# Side-chain changes in a nanobody designed against ribonuclease VapC

Target, ribonuclease VapC from Actinomyces: MIYYVDTSFLLLALLDQEGRAEAERVLQEGADEEALVSSALLEVELKQVASRAGLPGPAIDNALAEVELFSVDMVLREAGIVPGPIKTLDAVHVATAMALDSPLAPVAVLTHDRQMAACVRRCGLEVVDVAGNH

Starting nanobody: QVQLQESGGGLVQAGGSLRLSCAASGRIFRLFNAGWYRQAPGKERELVATIGVFDETYYADSVRGRFTIARDNAKNTVYLQMNSLNPEDTAVYYCNAESARRRSPGGDTYWGQGTQVTVSS

The predicted pose of the binder on its target:
């Protein structure tokens, strides 16, 4: 299983929010298998959020060190046809996740964002979130 | 660890074709860049072709238009289709896998044992 993480899920582990322990466990499972992945957009998004929230740079660098980041350029065409509703940058995440998906190594998308989760399911990929998604 | 096994080498006449296969096992191969290298007697090992995680391809000038690299992620296998072979293509061909992880310096490159390709006149 390849775990594709977005910013919303990663922030659960970085901030003192409900579901932090469960998010850390899932992220650690993906990292231990060398199968925790995302788009290069994740680094930009995470650093922008961290700047606004006052998170220390070393915490961001440590979180990103466990994640394999893939090029945006290779999926831009596919991102444009991701079925909506979806935000433009989130469409890049979905397109990247779809491009990594395969029968022998299926992708699960780790997200805490409801619009992202709905789009990922429309595209036929598995969604993983923490217990707060009743 | 990734284990790589090449097959499909052999003897072929000039102008002929061969298809090399590289079967991978072990860690998640889907996340690896793959390639073919070759080494002729008395020469350095040289790059022939690569294929990235998103199927982006590169070919050495000497093989462009004659060779095609492809991957089948349902089988963890990379192929090199070699057409219009000439005697200068004679070499041992090696499969390579390299982690796409940019934060894993060194030690994440794997090689097969090689398969002999011989092209006669």
């Amino acid at each position: 299983m390849i775990y594709y993480v977005d910013t919303s899920f990663l922030l659960l582990a970085l901030l003192d929010q409900e579901g932090r322990a469960e998010a850390e466990r899932v992220l650690q499972e993906g990292a231990d298998e060398e199968a925790l992945v995302s788009s290069a957009l994740l680094e930009v998004e995470l650093k922008q959020v961290a700047s606004r929230a006052g998170l220390p740079g070393p915490a961001i660098d440590n979180a990103l060190a466990e994640v394999e980041l893939f090029s945006v350029d290779m999926v831009l065409r596919e991102a444009g046809i991701v079925p909506g509703p979806i935000k433009t940058l989130d469409a890049v995440h979905v397109a990247t996740a779809m491009a990594l998906d395969s029968p022998l190594a299926p992708v699960a998308v780790l997200t805490h964002d409801r619009q992202m989760a709905a789009c990922v399911r429309r595209c036929g990929l598995e969604v993983v979130d923490v217990a707060g998604n009743h | 660890q990734v284990q790589l096994q090449e097959s499909g080498g052999g003897l072929v006449q000039a102008g002929g074709s061969l298809r090399l296969s590289c079967a991978a096992s072990g860690r998640i191969f889907r996340l690896f860049n793959a390639g073919w290298y070759r080494q002729a007697p008395g020469k350095e090992r040289e790059l022939v072709a690569t294929i990235g995680v998103f199927d982006e391809t590169y070919y050495a000038d000497s093989v462009r238009g004659r060779f095609t690299i492809a991957r089948d992620n349902a089988k963890n296998t990379v192929y090199l289709q070699m057409n219009s072979l000439n005697p200068e293509d004679t070499a041992v061909y090696y499969c390579n896998a390299e982690s796409a992880r940019r934060r894993s310096p060194g030690g994440d490159t794997y090689w097969g044992q090689g398969t002999q390709v011989t092209v006669s006149s």

The site on the target combines a hydrophobic patch (Ile2, Val37, Phe70, Met74, Ala99 and Leu100) with acidic residues, including Glu33, Glu34, Glu66 and Glu68. The binder's CDR1 and CDR2 loops cover the patch, while arginines in CDR1 and CDR3 reach target glutamates. Residues are numbered sequentially along each chain, not by an antibody scheme.

All structures and effects on binding come from computer modelling, and none is measured. Each candidate is made from, and compared with, the best design so far, called the parent.

## Candidate 1: Thr30 and His102

Threonine in place of Arg30, with histidine in place of Arg102, is predicted to impair binding severely. In the parent's CDR1, Arg30 lies against target Ile2 and Leu100 and hydrogen-bonds to the target backbone at Ala99 and Leu100, whereas Arg102 in CDR3 has no stable partner. Threonine probably lacks the reach, but the candidate has no reliable pose to confirm this.

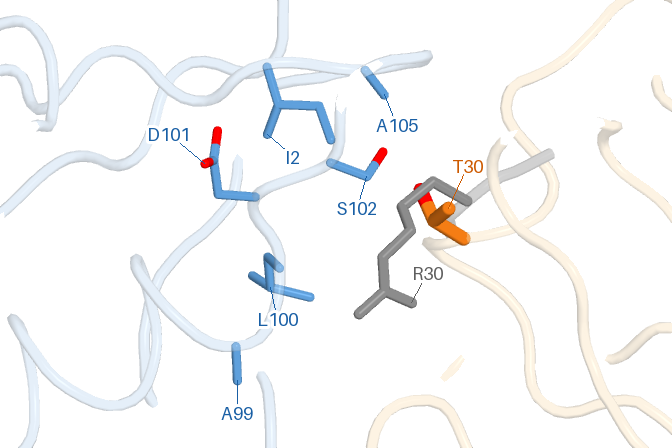
Threonine (orange) in place of Arg30 (gray), with target residues including Ile2, Ala99 and Leu100 in blue. Here and below, any dashes link polar atoms that lie close in one sampled model; the text follows the consensus of the predictions, so the two can differ.

## Candidate 2: Ile101

With isoleucine in place of Arg101, the nanobody is far less likely to bind, by the model. This CDR3 arginine rests against target Glu68 and forms a salt bridge with it. Isoleucine cannot pair with a carboxylate, which plausibly explains why no dependable complex emerges.

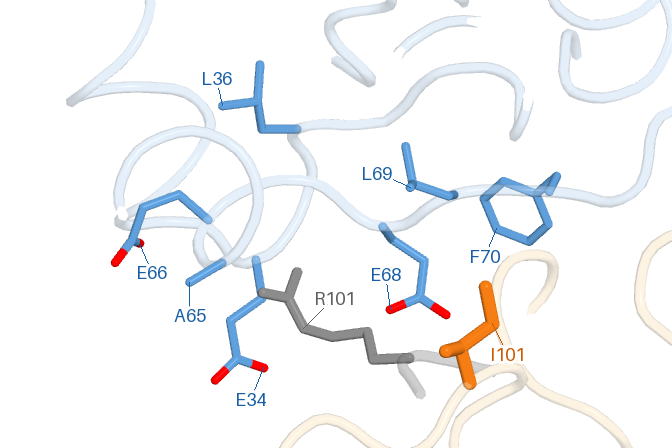
Isoleucine in place of Arg101, overlaid on the parent's pose near target Glu34, Glu66 and Glu68.

## Candidate 3: Leu30

Leucine in place of Arg30 causes a large predicted loss of binding. It could offer a nonpolar surface to target Ile2 and Leu100, but its side chain cannot hydrogen-bond to the target backbone. The pose becomes uncertain, suggesting that hydrophobic contact alone is insufficient here.

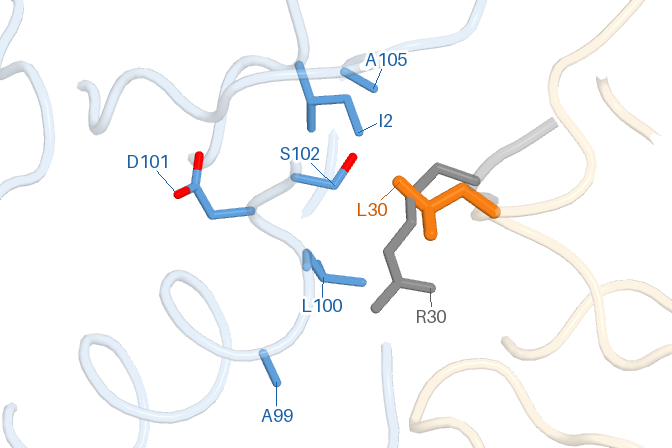
Leucine in place of Arg30, near target Ile2, Ala99 and Leu100.

## Candidate 4: Ser54 and Glu101

Serine in place of Phe54 and glutamate in place of Arg101 are predicted to impair binding greatly. In CDR2, Phe54 sits among target Phe70, Met74, Ala99 and Leu100. Serine would leave much of that surface uncovered, and glutamate would face a like charge at target Glu68. Either could explain the lack of a settled pose.

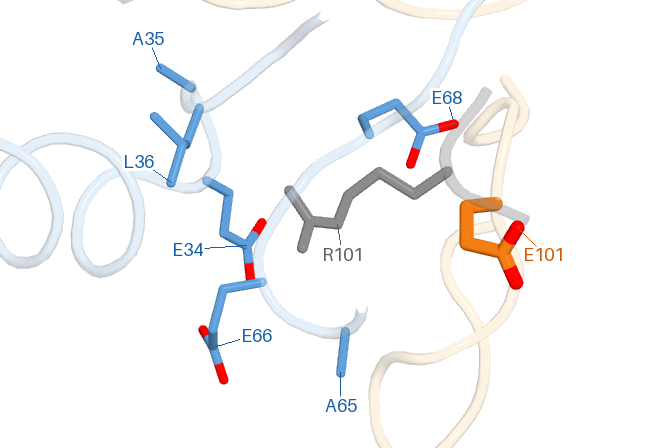
Glutamate in place of Arg101, overlaid on the parent's pose near target Glu34, Glu66 and Glu68.

## Candidate 5: Met53 and Leu103

The model makes binding much less likely with methionine in place of Val53 and leucine in place of Arg103. In the parent, Val53 of CDR2 contacts target Phe70, and Arg103 of CDR3 grazes target Ala65. Crowding by methionine or the loss of positive charge may matter, but the new contacts cannot be assigned.

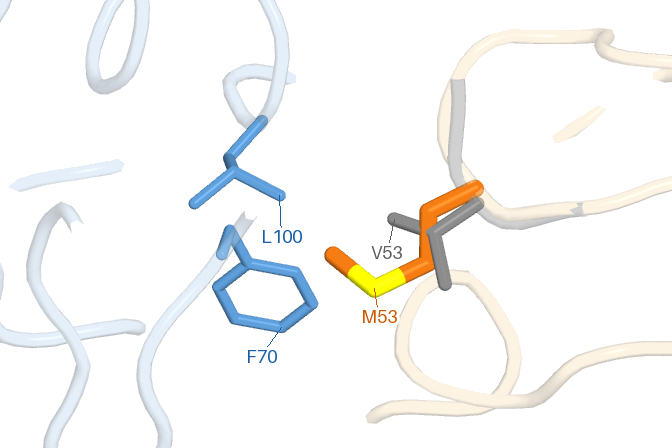
Methionine in place of Val53, overlaid on the parent's pose near target Phe70 and Leu100.

## Candidate 6: Phe28 and Glu108

Phenylalanine in place of Ile28, with glutamate in place of Asp108, is predicted to improve binding. In CDR1, Ile28 contacts only target Ile2, while the larger ring also reaches target Glu34 and Ala35. Position 108 in CDR3 has no stable contact before or after. The broader packing may help, although neither change is tested alone, and both are carried forward.

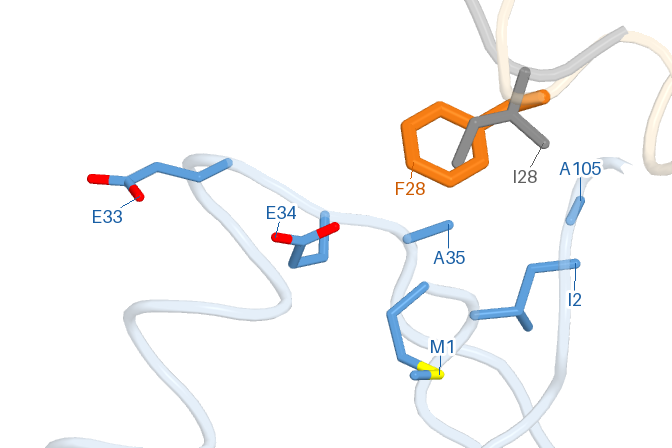
Phenylalanine in place of Ile28, near target Ile2, Glu34 and Ala35.

## Candidate 7: Leu30 and Leu54

Predicted binding falls sharply with leucine in place of both Arg30 and Phe54. This parent's Arg30 hydrogen-bonds to the backbone of target Ala99 and touches target Ser102, and its Phe54 now also reaches target Val75. The candidate has no trustworthy pose. Because Leu30 alone harms the starting design, the result says little about Leu54.

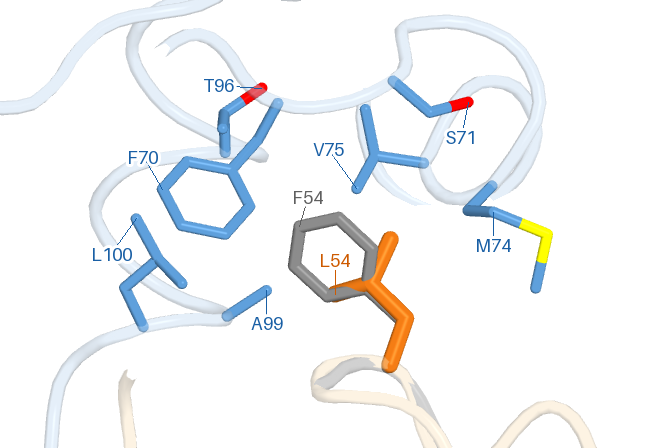
Leucine in place of Phe54, overlaid on the parent's pose near target Phe70, Met74 and Leu100.

## Candidate 8: Asn27 and Ile100

A candidate with asparagine in place of Arg27 and isoleucine in place of Ala100 is far less likely to bind, by the model. Neutral asparagine cannot keep the salt bridge from CDR1 to target Glu34. In CDR3, Ala100 only brushes target Glu68, where a bulkier nonpolar group may fit poorly. Without a credible pose, both explanations remain tentative.

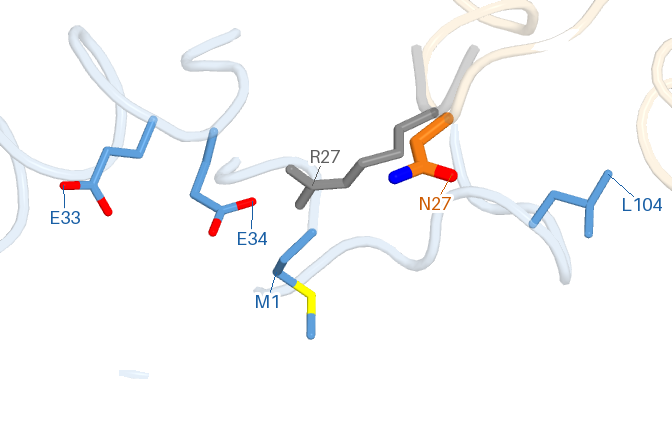
Asparagine in place of Arg27, overlaid on the parent's pose near target Glu33 and Glu34.

## Candidate 9: Asn27 and Val31

Asparagine in place of Arg27, now with valine in place of Leu31, is predicted to impair binding heavily. The salt bridge to target Glu34 again cannot form. Leu31 in CDR1 nestles among target Ile2, Val37 and Phe70, which the shorter valine may fail to span, though its placement is unresolved.

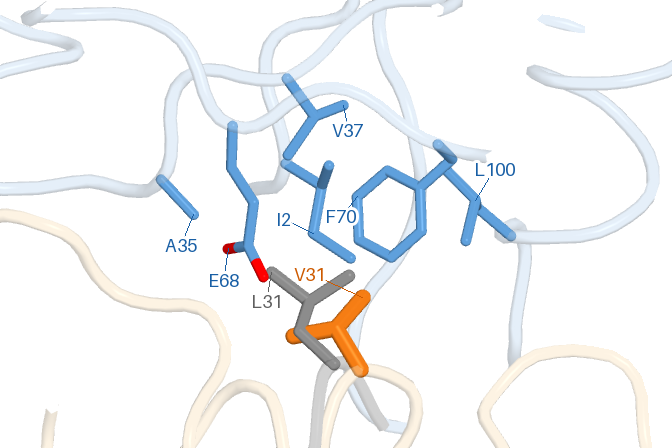
Valine in place of Leu31, overlaid on the parent's pose near target Ile2, Val37 and Phe70.

## Candidate 10: Ile53 and Met54

Isoleucine in place of Val53 and methionine in place of Phe54 make binding much less likely in the model. Both parent residues lean on target Phe70, and both replacements remain hydrophobic, yet no convincing complex forms. This suggests that the patch is sensitive to shape as well as to nonpolar character.

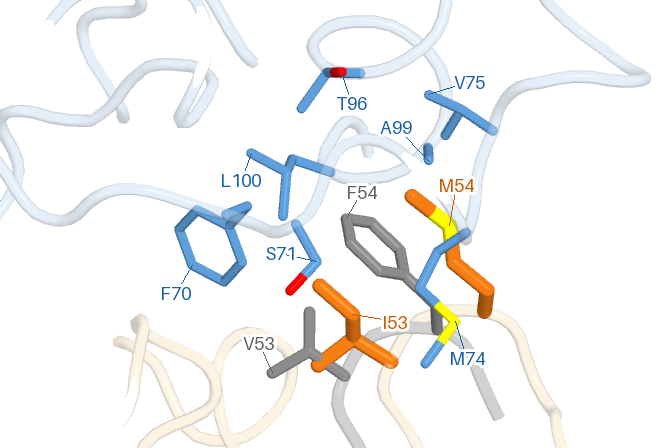
Methionine in place of Phe54 and isoleucine in place of Val53, near target Phe70, Met74 and Leu100.

## Candidate 11: Tyr27 and Phe31

With tyrosine in place of Arg27 and phenylalanine in place of Leu31, predicted binding is far poorer. Tyrosine lacks the charge that pairs with target Glu34, and phenylalanine may be too bulky for the space beside target Ile2, Val37 and Phe70. The pose is too uncertain to check either idea.

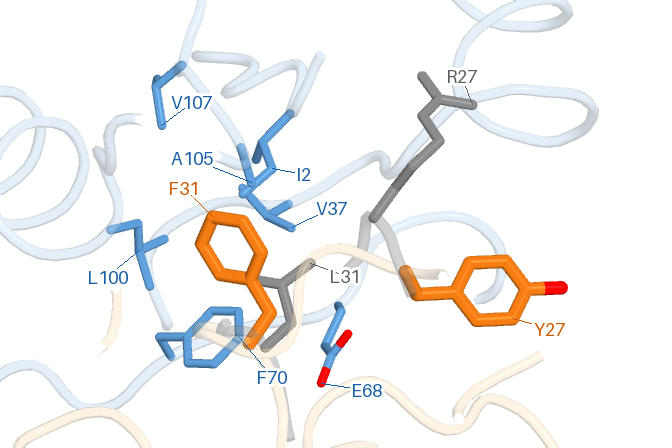
Phenylalanine in place of Leu31 and tyrosine in place of Arg27, overlaid on the parent's pose with target Ile2, Val37 and Phe70.

## Candidate 12: Arg99 and Lys102

Arginine in place of Ser99 and lysine in place of Arg102 make the nanobody more likely to bind, by the model. In CDR3, Ser99 scarcely reaches target Glu68, whereas Arg99 lies against it, forms a salt bridge with it and hydrogen-bonds to the backbone of target Glu34. Lys102 lightly touches target Leu64 and Ala65, where the arginine has no lasting contact.

Elsewhere, binder Arg27 moves its salt bridge from target Glu34 to Glu33, and binder Phe28 exchanges target Glu34 for Met1. Binder Glu108 comes close to the like charge of target Glu34. The Arg99 contacts are a plausible but unisolated source of the gain, and both changes enter the parent.

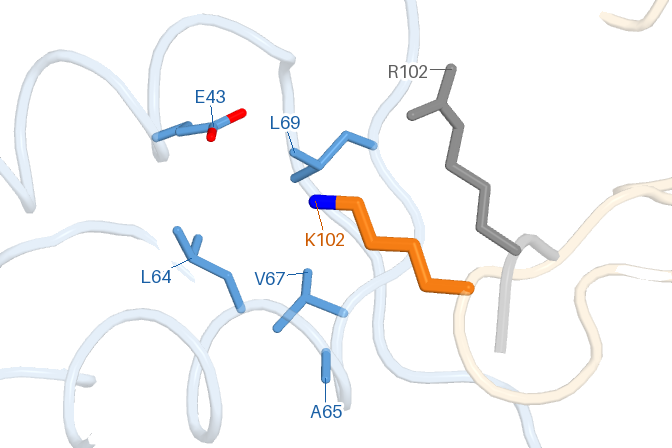
Lysine in place of Arg102, near target Glu43, Leu64 and Ala65.

## Candidate 13: Phe31 and Ile103

Phenylalanine in place of Leu31, with isoleucine in place of Arg103, is predicted to impair binding severely. This parent's Arg103 forms a salt bridge with target Glu66, which isoleucine cannot make. The ring may again crowd target Ile2, Val37 and Phe70, but no reliable geometry is available.

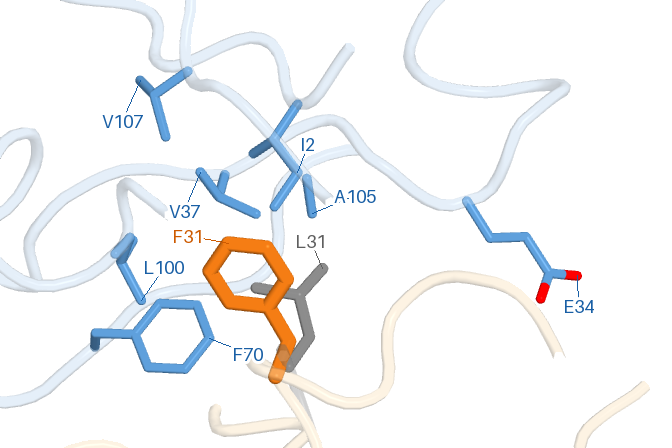
Phenylalanine in place of Leu31, overlaid on the parent's pose near target Ile2, Val37 and Phe70.

## Candidate 14: Asn30 and Tyr99

By the model, binding is less likely with asparagine in place of Arg30 and tyrosine in place of Arg99. Asn30 keeps a hydrogen bond to the backbone of target Leu100, but loses the one to target Ala99 and the packing against target Ile2, Leu100 and Ser102. Tyr99 merely skims target Glu68, without the salt bridge or the bond to target Glu34.

Binder Arg27 and Phe28 return to target Glu34, and binder Leu31 loses target Val37. The hydrogen bond that Asn30 retains may explain why the loss is milder than with threonine or leucine, although the parent also differs.

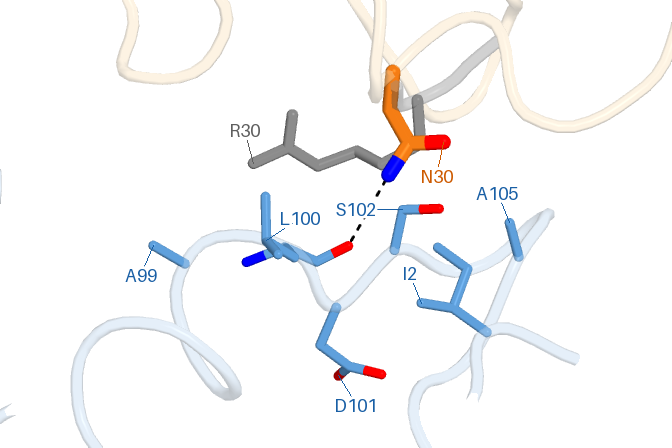
Asparagine in place of Arg30, near target Ile2, Ala99 and Leu100.

## Candidate 15: Asp54 and His102

Aspartate in place of Phe54 and histidine in place of Lys102 bring a steep drop in predicted binding. The parent's Lys102 has only glancing contact with target Leu64 and Ala65. The likelier cause is therefore a carboxylate replacing the ring on the hydrophobic patch, though the candidate's pose is undetermined.

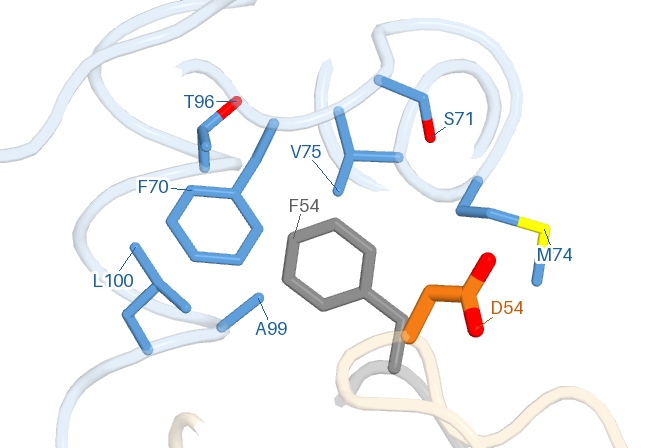
Aspartate in place of Phe54, overlaid on the parent's pose near target Phe70, Met74 and Leu100.

## Candidate 16: Tyr27 and Trp54

Tyrosine in place of Arg27 and tryptophan in place of Phe54 leave the nanobody far less likely to bind, by the model. Tyrosine forfeits the salt bridge with target Glu33, and tryptophan may be too large for the space by target Phe70 and Met74. No dependable pose distinguishes these possibilities.

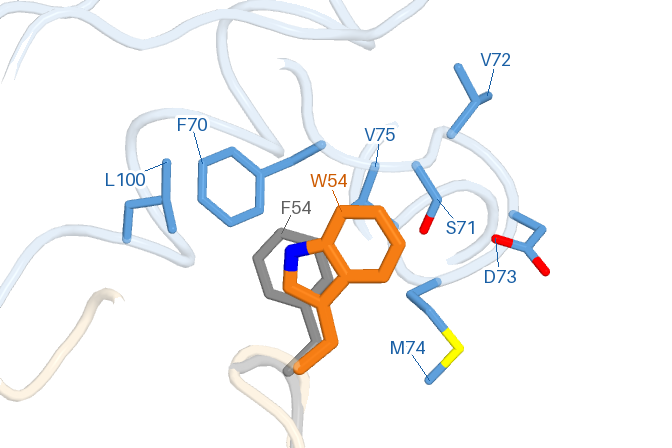
Tryptophan in place of Phe54, overlaid on the parent's pose near target Phe70, Met74 and Val75.

## Candidate 17: Thr28

Threonine in place of Phe28 is predicted to improve binding. The ring contacts target Met1, Ile2 and Ala35, while threonine only grazes target Glu33 and Glu34, and binder Arg30 gains contact with target Ala105. A small polar group may suit this acidic edge, but the contacts do not explain why both phenylalanine and then threonine bring gains. The change is kept.

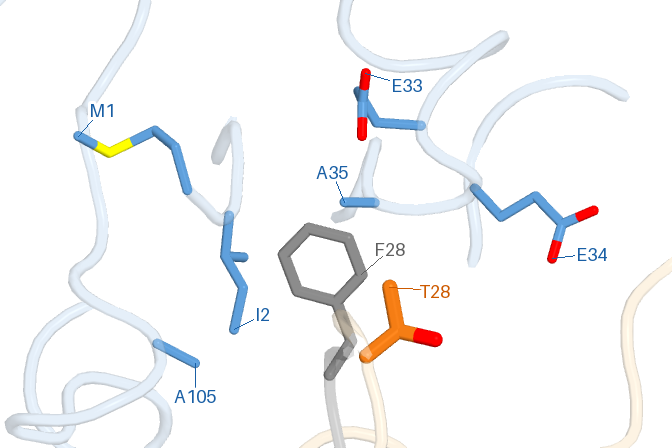
Threonine in place of Phe28, near target Ile2, Glu33 and Glu34.

## The design with Thr28, Arg99, Lys102 and Glu108

Candidate 17 is the best design overall. By the model, it is far more likely to bind than the starting nanobody, and its interface is predicted with confidence.

Final sequence: QVQLQESGGGLVQAGGSLRLSCAASGRTFRLFNAGWYRQAPGKERELVATIGVFDETYYADSVRGRFTIARDNAKNTVYLQMNSLNPEDTAVYYCNAERARKRSPGGETYWGQGTQVTVSS

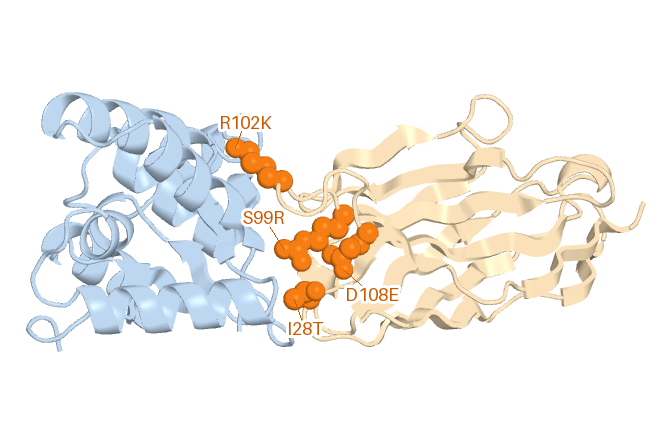
The whole final complex, with the target pale blue, the binder pale orange and the side chains that differ from the start as orange spheres.

## What the predictions favor against this target

On the hydrophobic patch, the predictions favor a close fit of binder Leu31, Val53 and Phe54 around target Phe70. Every candidate altering these residues fares much worse, although each carries two changes. Binder position 30 favors arginine, whose length allows both packing and hydrogen bonds to the target backbone at Ala99 and Leu100.

At the acidic residues, they favor long, positively charged side chains in CDR3. In the final design, binder Arg99, Arg101 and Arg103 pair with target Glu68, Glu34 and Glu66, respectively. Binder position 28 needs little contact and does best with threonine among the residues tried. Binder Arg27 is not a main contact in the final design, but no candidate replacing it fares well.

The clearest changes to avoid are nonpolar replacements for binder Arg30 or Arg101, since leucine and isoleucine, respectively, each impair predicted binding alone. The paired changes also argue against resizing the hydrophobic residues, placing polar groups at position 54, and removing or reversing the positive charges that face the target's glutamates.